# Side-chain swaps in a minibinder for a nucleotidyltransferase domain

The target is a polymerase beta nucleotidyltransferase domain-containing protein, possibly just one domain of it. Its binding site is mostly helical, and the binder is a 71-residue helical miniprotein.

Target sequence: MIEEVVEELKLYPWIIAVYLFGSQATGKAKPYSDYDICVITEPKITKAQRREILSFSSRKIDISIFWDLPIYIRFRVLSEGKPLFVRDEKKLHRIKARAFKEYWDFKPLLERHLKRVLSNV

Starting binder: NEFKKIVELAEKIRALMAELMKKSEEAREFAKRVMDRVFKLVEDPSLSDKEIFSELEDLFKKAEKELKKSQ

Here is the predicted structure of the unmutated complex.
Amino acid sequence: MIEEVVEELKLYPWIIAVYLFGSQATGKAKPYSDYDICVITEPKITKAQRREILSFSSRKIDISIFWDLPIYIRFRVLSEGKPLFVRDEKKLHRIKARAFKEYWDFKPLLERHLKRVLSNV
Amino acid sequence: NEFKKIVELAEKIRALMAELMKKSEEAREFAKRVMDRVFKLVEDPSLSDKEIFSELEDLFKKAEKELKKSQ
Repeated sequence: MIEEVVEELKLYPWIIAVYLFGSQATGKAKPYSDYDICVITEPKITKAQRREILSFSSRKIDISIFWDLPIYIRFRVLSEGKPLFVRDEKKLHRIKARAFKEYWDFKPLLERHLKRVLSNV
Repeated sequence: NEFKKIVELAEKIRALMAELMKKSEEAREFAKRVMDRVFKLVEDPSLSDKEIFSELEDLFKKAEKELKKSQ
């Protein structure tokens, strides 16, 4: 099921990597859990390319495009997910480095925000 | 996953450098060089995740030693 989807996704040369993430990747899946699949594309893709990727979604398979995800979810895909396919290790490395830097900058801002929200006023 | 381990170790190094930066100007300069090194290691496309983690372990030990020396 997901193996067949990954094999089809490999045919698209502008797809850099495919990750399994969410509960199926972390070992917390229940028997009825969906598969969360994140497709890491070249940064810019056409509307047609986007539709092709998203058309692989089904009742059991939820497809996300990496660049559409919030910073903290991108980080979690890379850090907690499982790579199912990698076309270009060097491009993926640069994407990981970017995600690290964004998370590094984001985490202190989030912590300050939470302190303000949780403060007595 | 080795990327998660890299990030966790980088966070530990950041915590040590935050302590060191309180100590002196020389310690602050050392801490800045350590954090620059962390980013350069993570960004280096010639290094595998395993190699990055190994380099960060060595950097962490160096940072711990410097912190003890400053106490």

Nothing here is made or tested: structures and binding effects alike are computed. Each design is built on and compared with the reference, the best design so far, which stays in place unless a replacement is stated. All swaps are in the binder.

## P45Q + L47T

Is P45Q + L47T predicted to destabilize the association?

Prediction: Yes, it becomes less stable. Binder loop residues Pro45 and Leu47 only graze target His93, yet replacing them leaves no reliable pose. Such light contacts explain little, though proline's rigidity may help shape the loop.

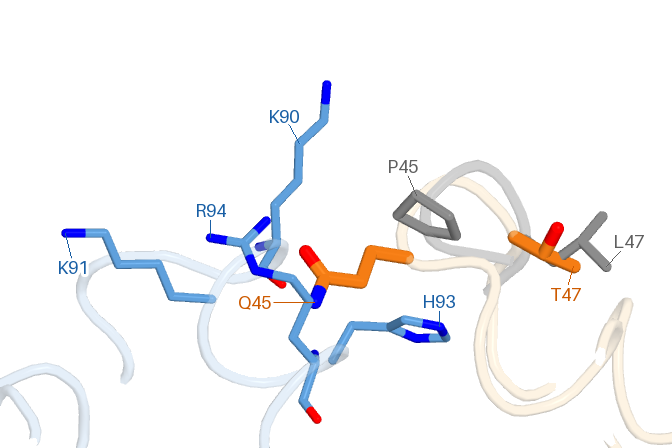
P45Q + L47T on the reference pose near target His93 and Arg94, with old side chains gray, new ones orange and target residues blue. Each close-up shows one of several predicted models, with close polar atoms joined by dashes; the text counts only contacts that most of the models share.

## F3Y + V7A

Does F3Y + V7A tighten or loosen the modelled complex?

Prediction: Neither; it is about the same. In binder helix 1, Tyr3 keeps Phe3's packing against target Phe75, Leu78, Ser79, Lys96 and Phe100, adding hydrogen bonds to the Lys96 and Phe100 backbone. Shrinking Val7 to alanine retains target Phe75 but loses Phe100. Gain and loss may cancel.

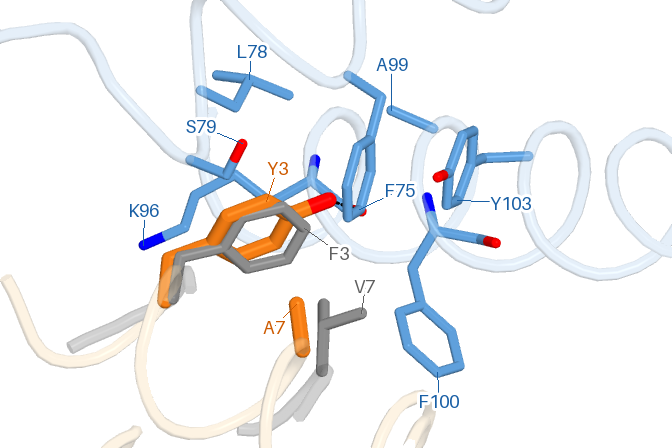
F3Y + V7A beside target Phe75, Leu78, Lys96 and Phe100.

## N1L + D44L

Is predicted binding preserved, improved or reduced following N1L + D44L?

Prediction: Greatly reduced. In the reference, Asn1 hydrogen-bonds to the backbone of target Leu78, Ser79 and Gly81, while the backbone of loop residue Asp44 bonds to target His93. The variant finds no dependable pose. Leucine's side chain cannot hydrogen-bond and may suit these polar spots poorly.

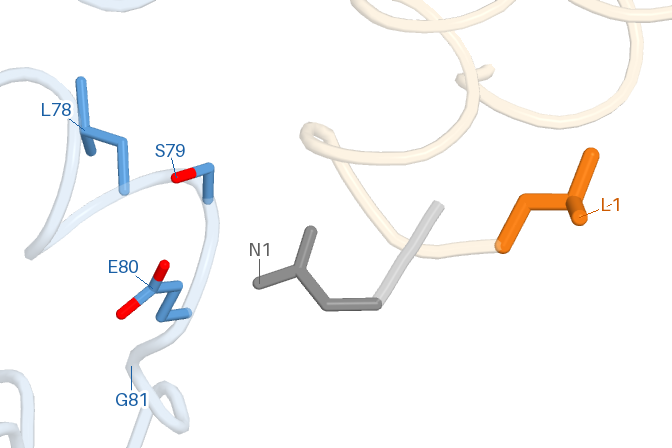
N1L on the reference pose near target Leu78, Ser79 and Gly81.

## V7Y + R14V

Up, down or flat: where does V7Y + R14V take computed binding?

Prediction: Sharply down, with the pose left uncertain. Tyrosine may crowd the space Val7 fills against target Phe75 and Phe100. Further along helix 1, valine is probably too short to match Arg14, which lies against target Trp104 and hydrogen-bonds to its backbone.

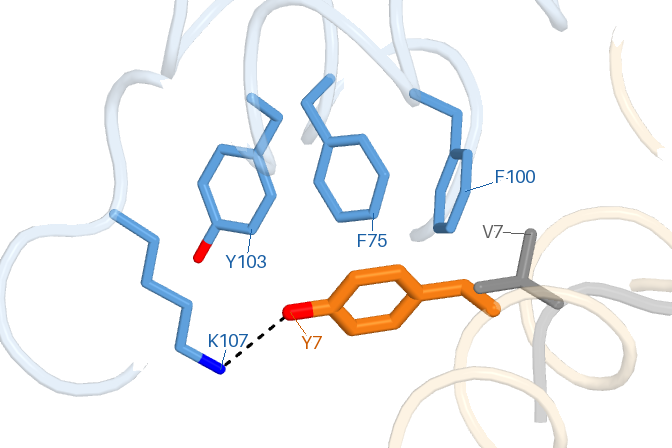
V7Y near target Phe75, Phe100 and Tyr103.

## P45N + D49N

True or false: P45N + D49N boosts predicted affinity.

Prediction: False; it falls steeply, and no convincing pose emerges. Asp49, in binder helix 3, forms a salt bridge with target Lys96 that neutral asparagine cannot make. Losing Pro45 beside target His93 may also contribute.

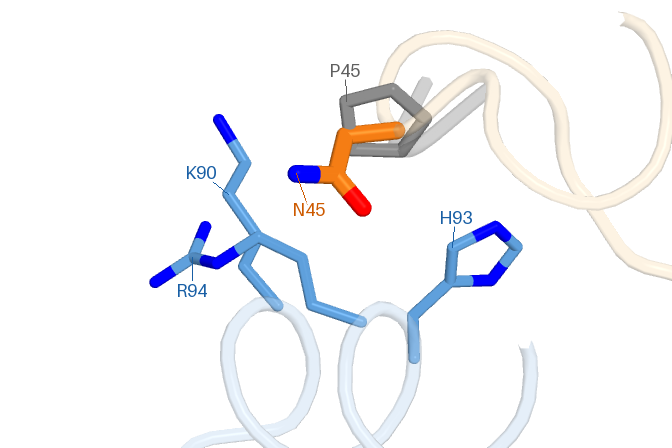
P45N near target Lys90, His93 and Arg94.

## E11D + P45K

Does E11D + P45K make the modelled association less stable?

Prediction: Yes, and the pose becomes unreliable. Glu11 in helix 1 pairs with target Lys107, and aspartate keeps that charge on a shorter arm. Lysine replaces the loop proline near target His93 with a flexible, positive residue. Either swap could be responsible.

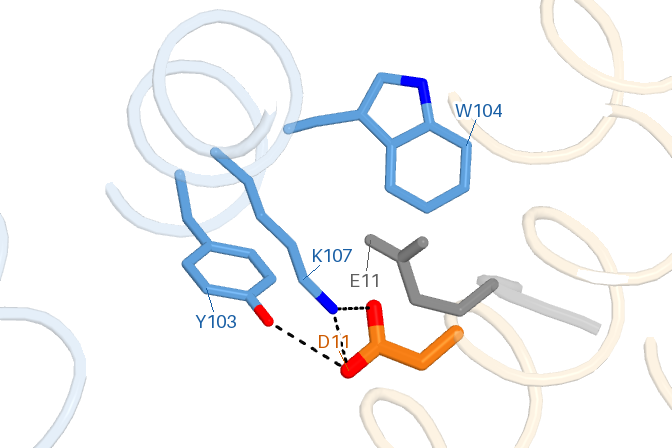
E11D near target Tyr103, Trp104 and Lys107.

## D49S + I52F

In the model, does D49S + I52F tighten or loosen the complex?

Prediction: It loosens it greatly, leaving no trustworthy pose. Serine lacks the charge that pairs Asp49 with target Lys96. Ile52 only brushes target His93, so any harm from phenylalanine might arise within the binder.

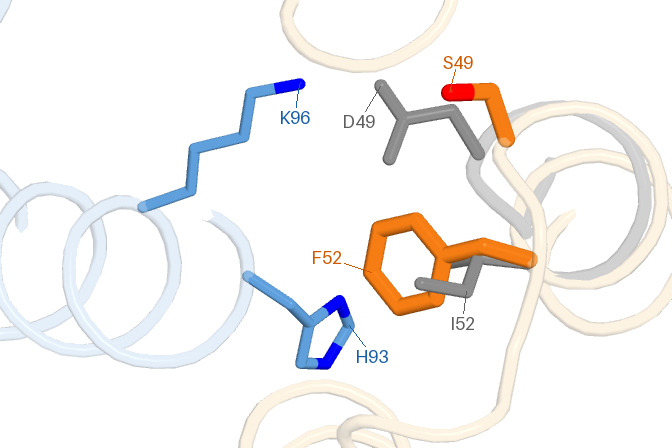
D49S + I52F on the reference pose near target His93 and Lys96.

## E11D + F39L

Does E11D + F39L preserve, improve or reduce expected binding?

Prediction: It greatly improves it, and this design becomes the reference. Asp11 keeps the salt bridge to target Lys107 and adds packing and a hydrogen bond with Tyr103. In helix 2, Phe39 lies against target Phe100 and Trp104, whereas Leu39 meets Phe100 and Lys101. Binder Val38 now reaches Phe100 and Trp104, perhaps because leucine leaves room for a closer fit.

Binder Asn1 and Lys4 stop packing against target Ser79, and Val42 leaves target Ala97. Neither swap is tested alone, and the contrast with E11D + P45K shows how much the accompanying swap matters.

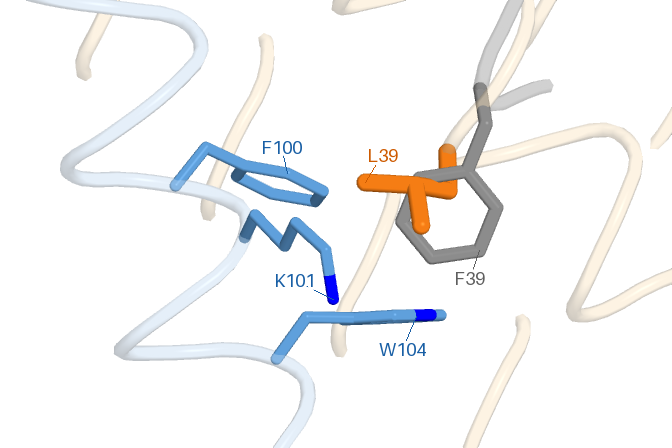
F39L beside target Phe100, Lys101 and Trp104.

## A10L + V38A

Up, down or flat: how does A10L + V38A affect predicted binding?

Prediction: Far down, with no credible pose. Ala10 and Val38 meet target Phe100 and Trp104 from different binder helices. Both replacements are nonpolar, which points to shape: leucine may crowd the rings while alanine leaves a gap.

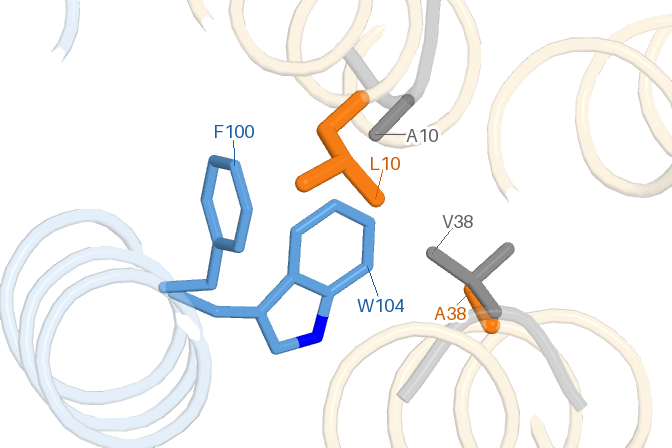
A10L + V38A near target Phe100 and Trp104.

## F3H + P45V

True or false: F3H + P45V raises computed affinity.

Prediction: False; it goes down. His3 keeps target Leu78, Ser79 and Lys96 but loses Phe75 and Phe100, suggesting that a smaller, more polar ring fills this site poorly. Binder Val45 now rests on target His93 and Val42 regains Ala97, apparently without compensating.

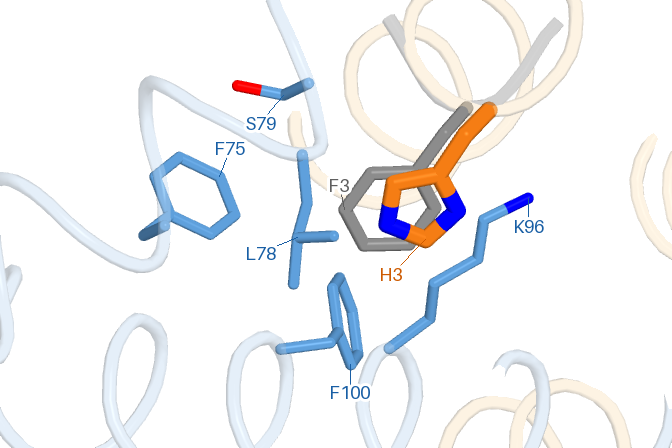
F3H among target Phe75, Leu78, Lys96 and Phe100.

## D11S + I52L

Is the association expected to be less stable with D11S + I52L?

Prediction: Yes, much less. Ser11 gives up Asp11's contacts with target Tyr103 and hardly reaches Lys107, so losing the acid is a plausible cause. Leu52 lacks Ile52's faint touch on target His93. Binder Leu39 also leaves target Lys101, while Lys4 and Val42 regain Ser79 and Ala97 respectively.

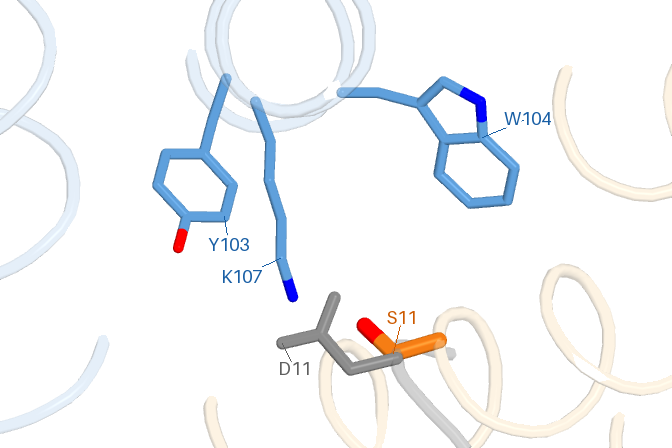
D11S near target Tyr103, Trp104 and Lys107.

## F3A + L47K

Is the computed complex tighter or looser with F3A + L47K?

Prediction: Far looser, with no settled pose. Alanine removes the ring spanning target Phe75, Leu78 and Phe100, probably leaving a cavity. Lysine also puts a charge in the loop where Leu47 skims target His93, and its share is unknown.

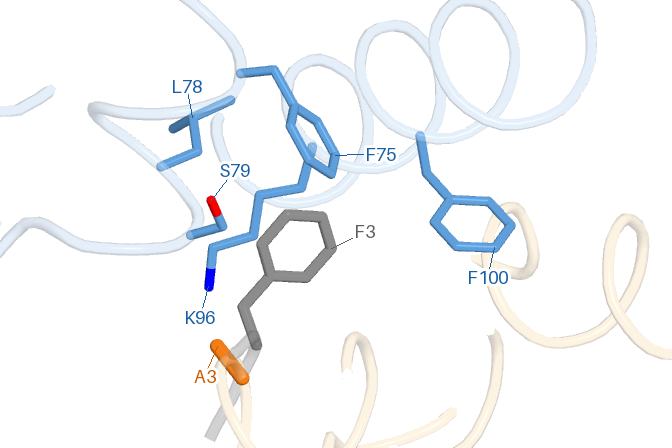
F3A on the reference pose near target Phe75, Leu78 and Phe100.

## R14Y + F53A

Is modelled binding preserved, improved or reduced following R14Y + F53A?

Prediction: Improved, and this design becomes the reference. Arg14 rests on target Trp104 and Pro108. Tyr14 gives up the hydrogen bond to the Trp104 backbone but extends the packing to Lys107 and Glu111, a surface its broad ring seems to suit. Binder Val7 loses target Phe100, and Asp11 stops packing on Tyr103. Position 53 has no lasting target contact before or after, though F53A could act indirectly.

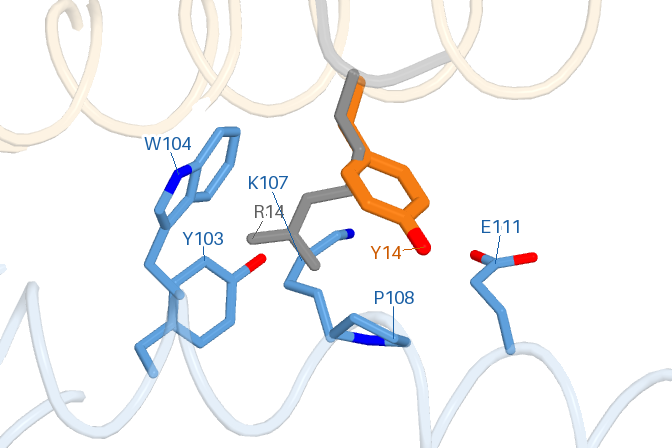
R14Y beside target Trp104, Lys107, Pro108 and Glu111.

## P45E + E57Q

Up, down or flat: what does P45E + E57Q do to predicted binding?

Prediction: Down, and the binder adopts a different pose. Glu45 loses Pro45's light touch on target His93, while position 57 in helix 3 has no stable target contact in either design. These contacts do not explain the decline.

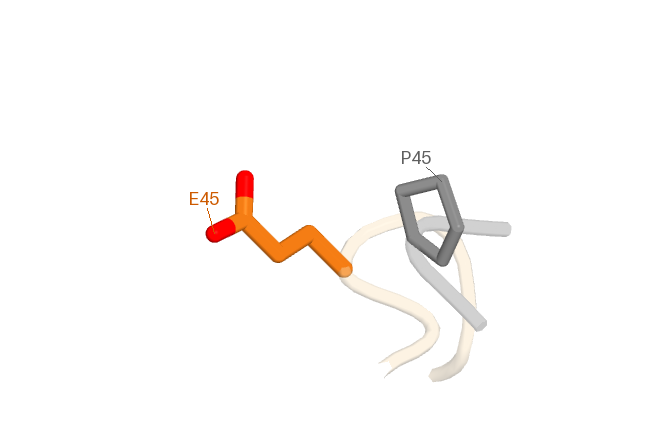
P45E with the reference binder laid onto the new pose, where no target residue is near enough to draw.

## M35G + P45E

True or false: M35G + P45E increases expected affinity.

Prediction: False; it drops sharply and the pose changes. Met35 in helix 2 leans on target Trp104 and hydrogen-bonds to it through its own backbone. Gly35 merely grazes target Lys101, and Glu45 brushes Arg94 instead of His93. Glycine removes the packing side chain and may also weaken the helix.

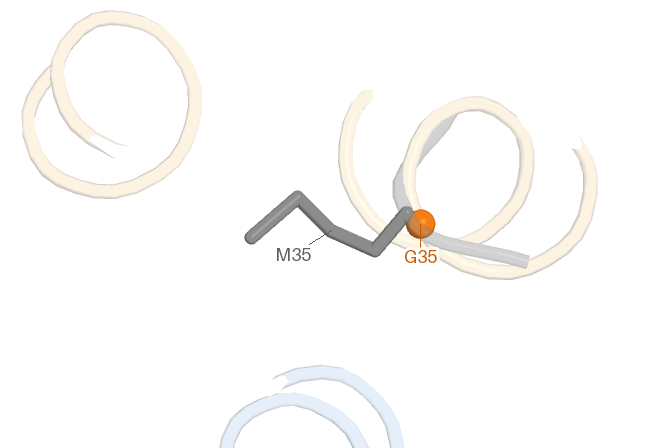
M35G with the reference binder laid onto the new pose, where no target residue is close enough to show.

## A10Q + V38T

Does A10Q + V38T destabilize the predicted association?

Prediction: Yes, severely, and no pose can be trusted. Both swaps put polar groups where Ala10 and Val38 meet target Phe100 and Trp104. Glutamine, like leucine earlier, may also be too large for position 10.

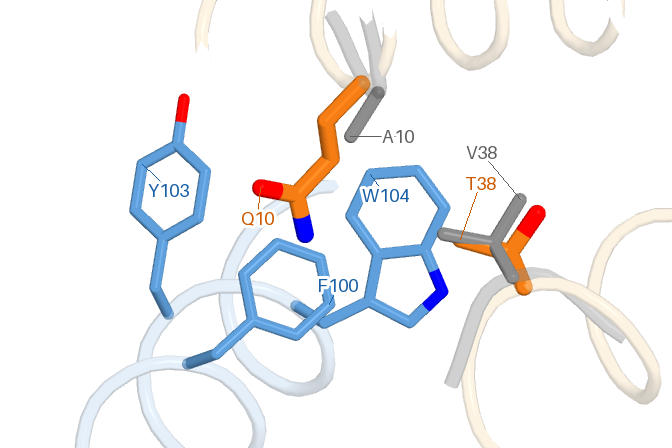
A10Q + V38T on the reference pose near target Phe100, Tyr103 and Trp104.

## E43N + I52V

Does E43N + I52V tighten or loosen the modelled complex?

Prediction: It loosens it greatly. Glu43 in helix 2 lightly touches target His93, Ala97 and Lys101, but Asn43 only grazes Ala97, and Val52 loses Ile52's touch on His93. Binder Leu39 gains target Trp104, while Tyr14 loses Glu111 and Asp44 loses its bond to His93. These indirect losses may matter, though the cause is unclear.

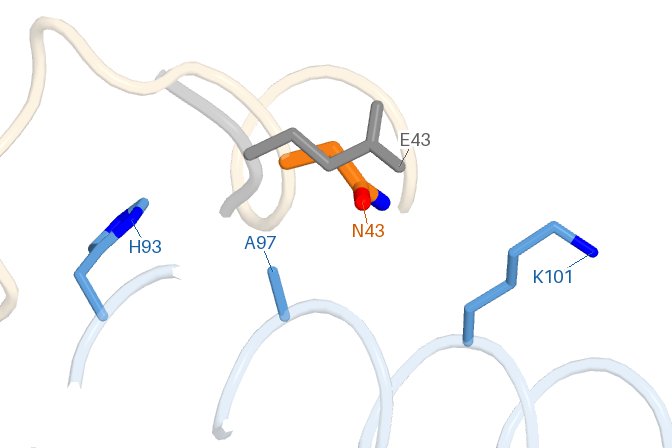
E43N near target His93, Ala97 and Lys101.

## What the target asks of a binder

The best design carries E11D + R14Y + F39L + F53A. It is predicted to bind far better than the starting binder, with a confidently modelled interface.

Final binder: NEFKKIVELADKIYALMAELMKKSEEAREFAKRVMDRVLKLVEDPSLSDKEIASELEDLFKKAEKELKKSQ

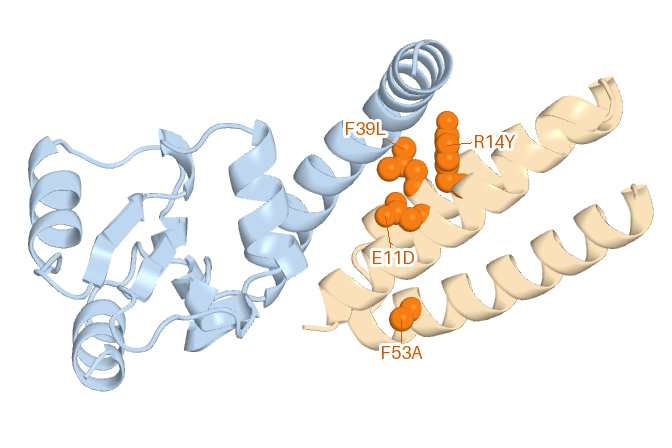
The final complex, with the target pale blue, the binder pale orange and side chains that differ from the start as orange spheres.

Because the swaps come in pairs, individual preferences are inferences. The predictions favor close, nonpolar packing on target Phe100 and Trp104, supplied by a small Ala10 together with Met35, Val38, Leu39 and Val42. They also favor phenylalanine or tyrosine at binder position 3 and a compact residue at 7, facing target Phe75, and tyrosine at 14, across target Trp104, Lys107, Pro108 and Glu111.

Around this core, the favored polar contacts join binder Asp11 to target Tyr103 and Lys107, Asp49 to Lys96, Asn1 to the Leu78 and Gly81 backbone, and the Asp44 backbone to His93.

The predictions argue against enlarging binder positions 7 or 10, shrinking 3, 35 or 38, adding polarity at 10 or 38, and neutralizing 11 or 49. They also favor keeping Pro45, Leu47 and Ile52: these scarcely meet the target, yet every design that replaces one is predicted to bind worse.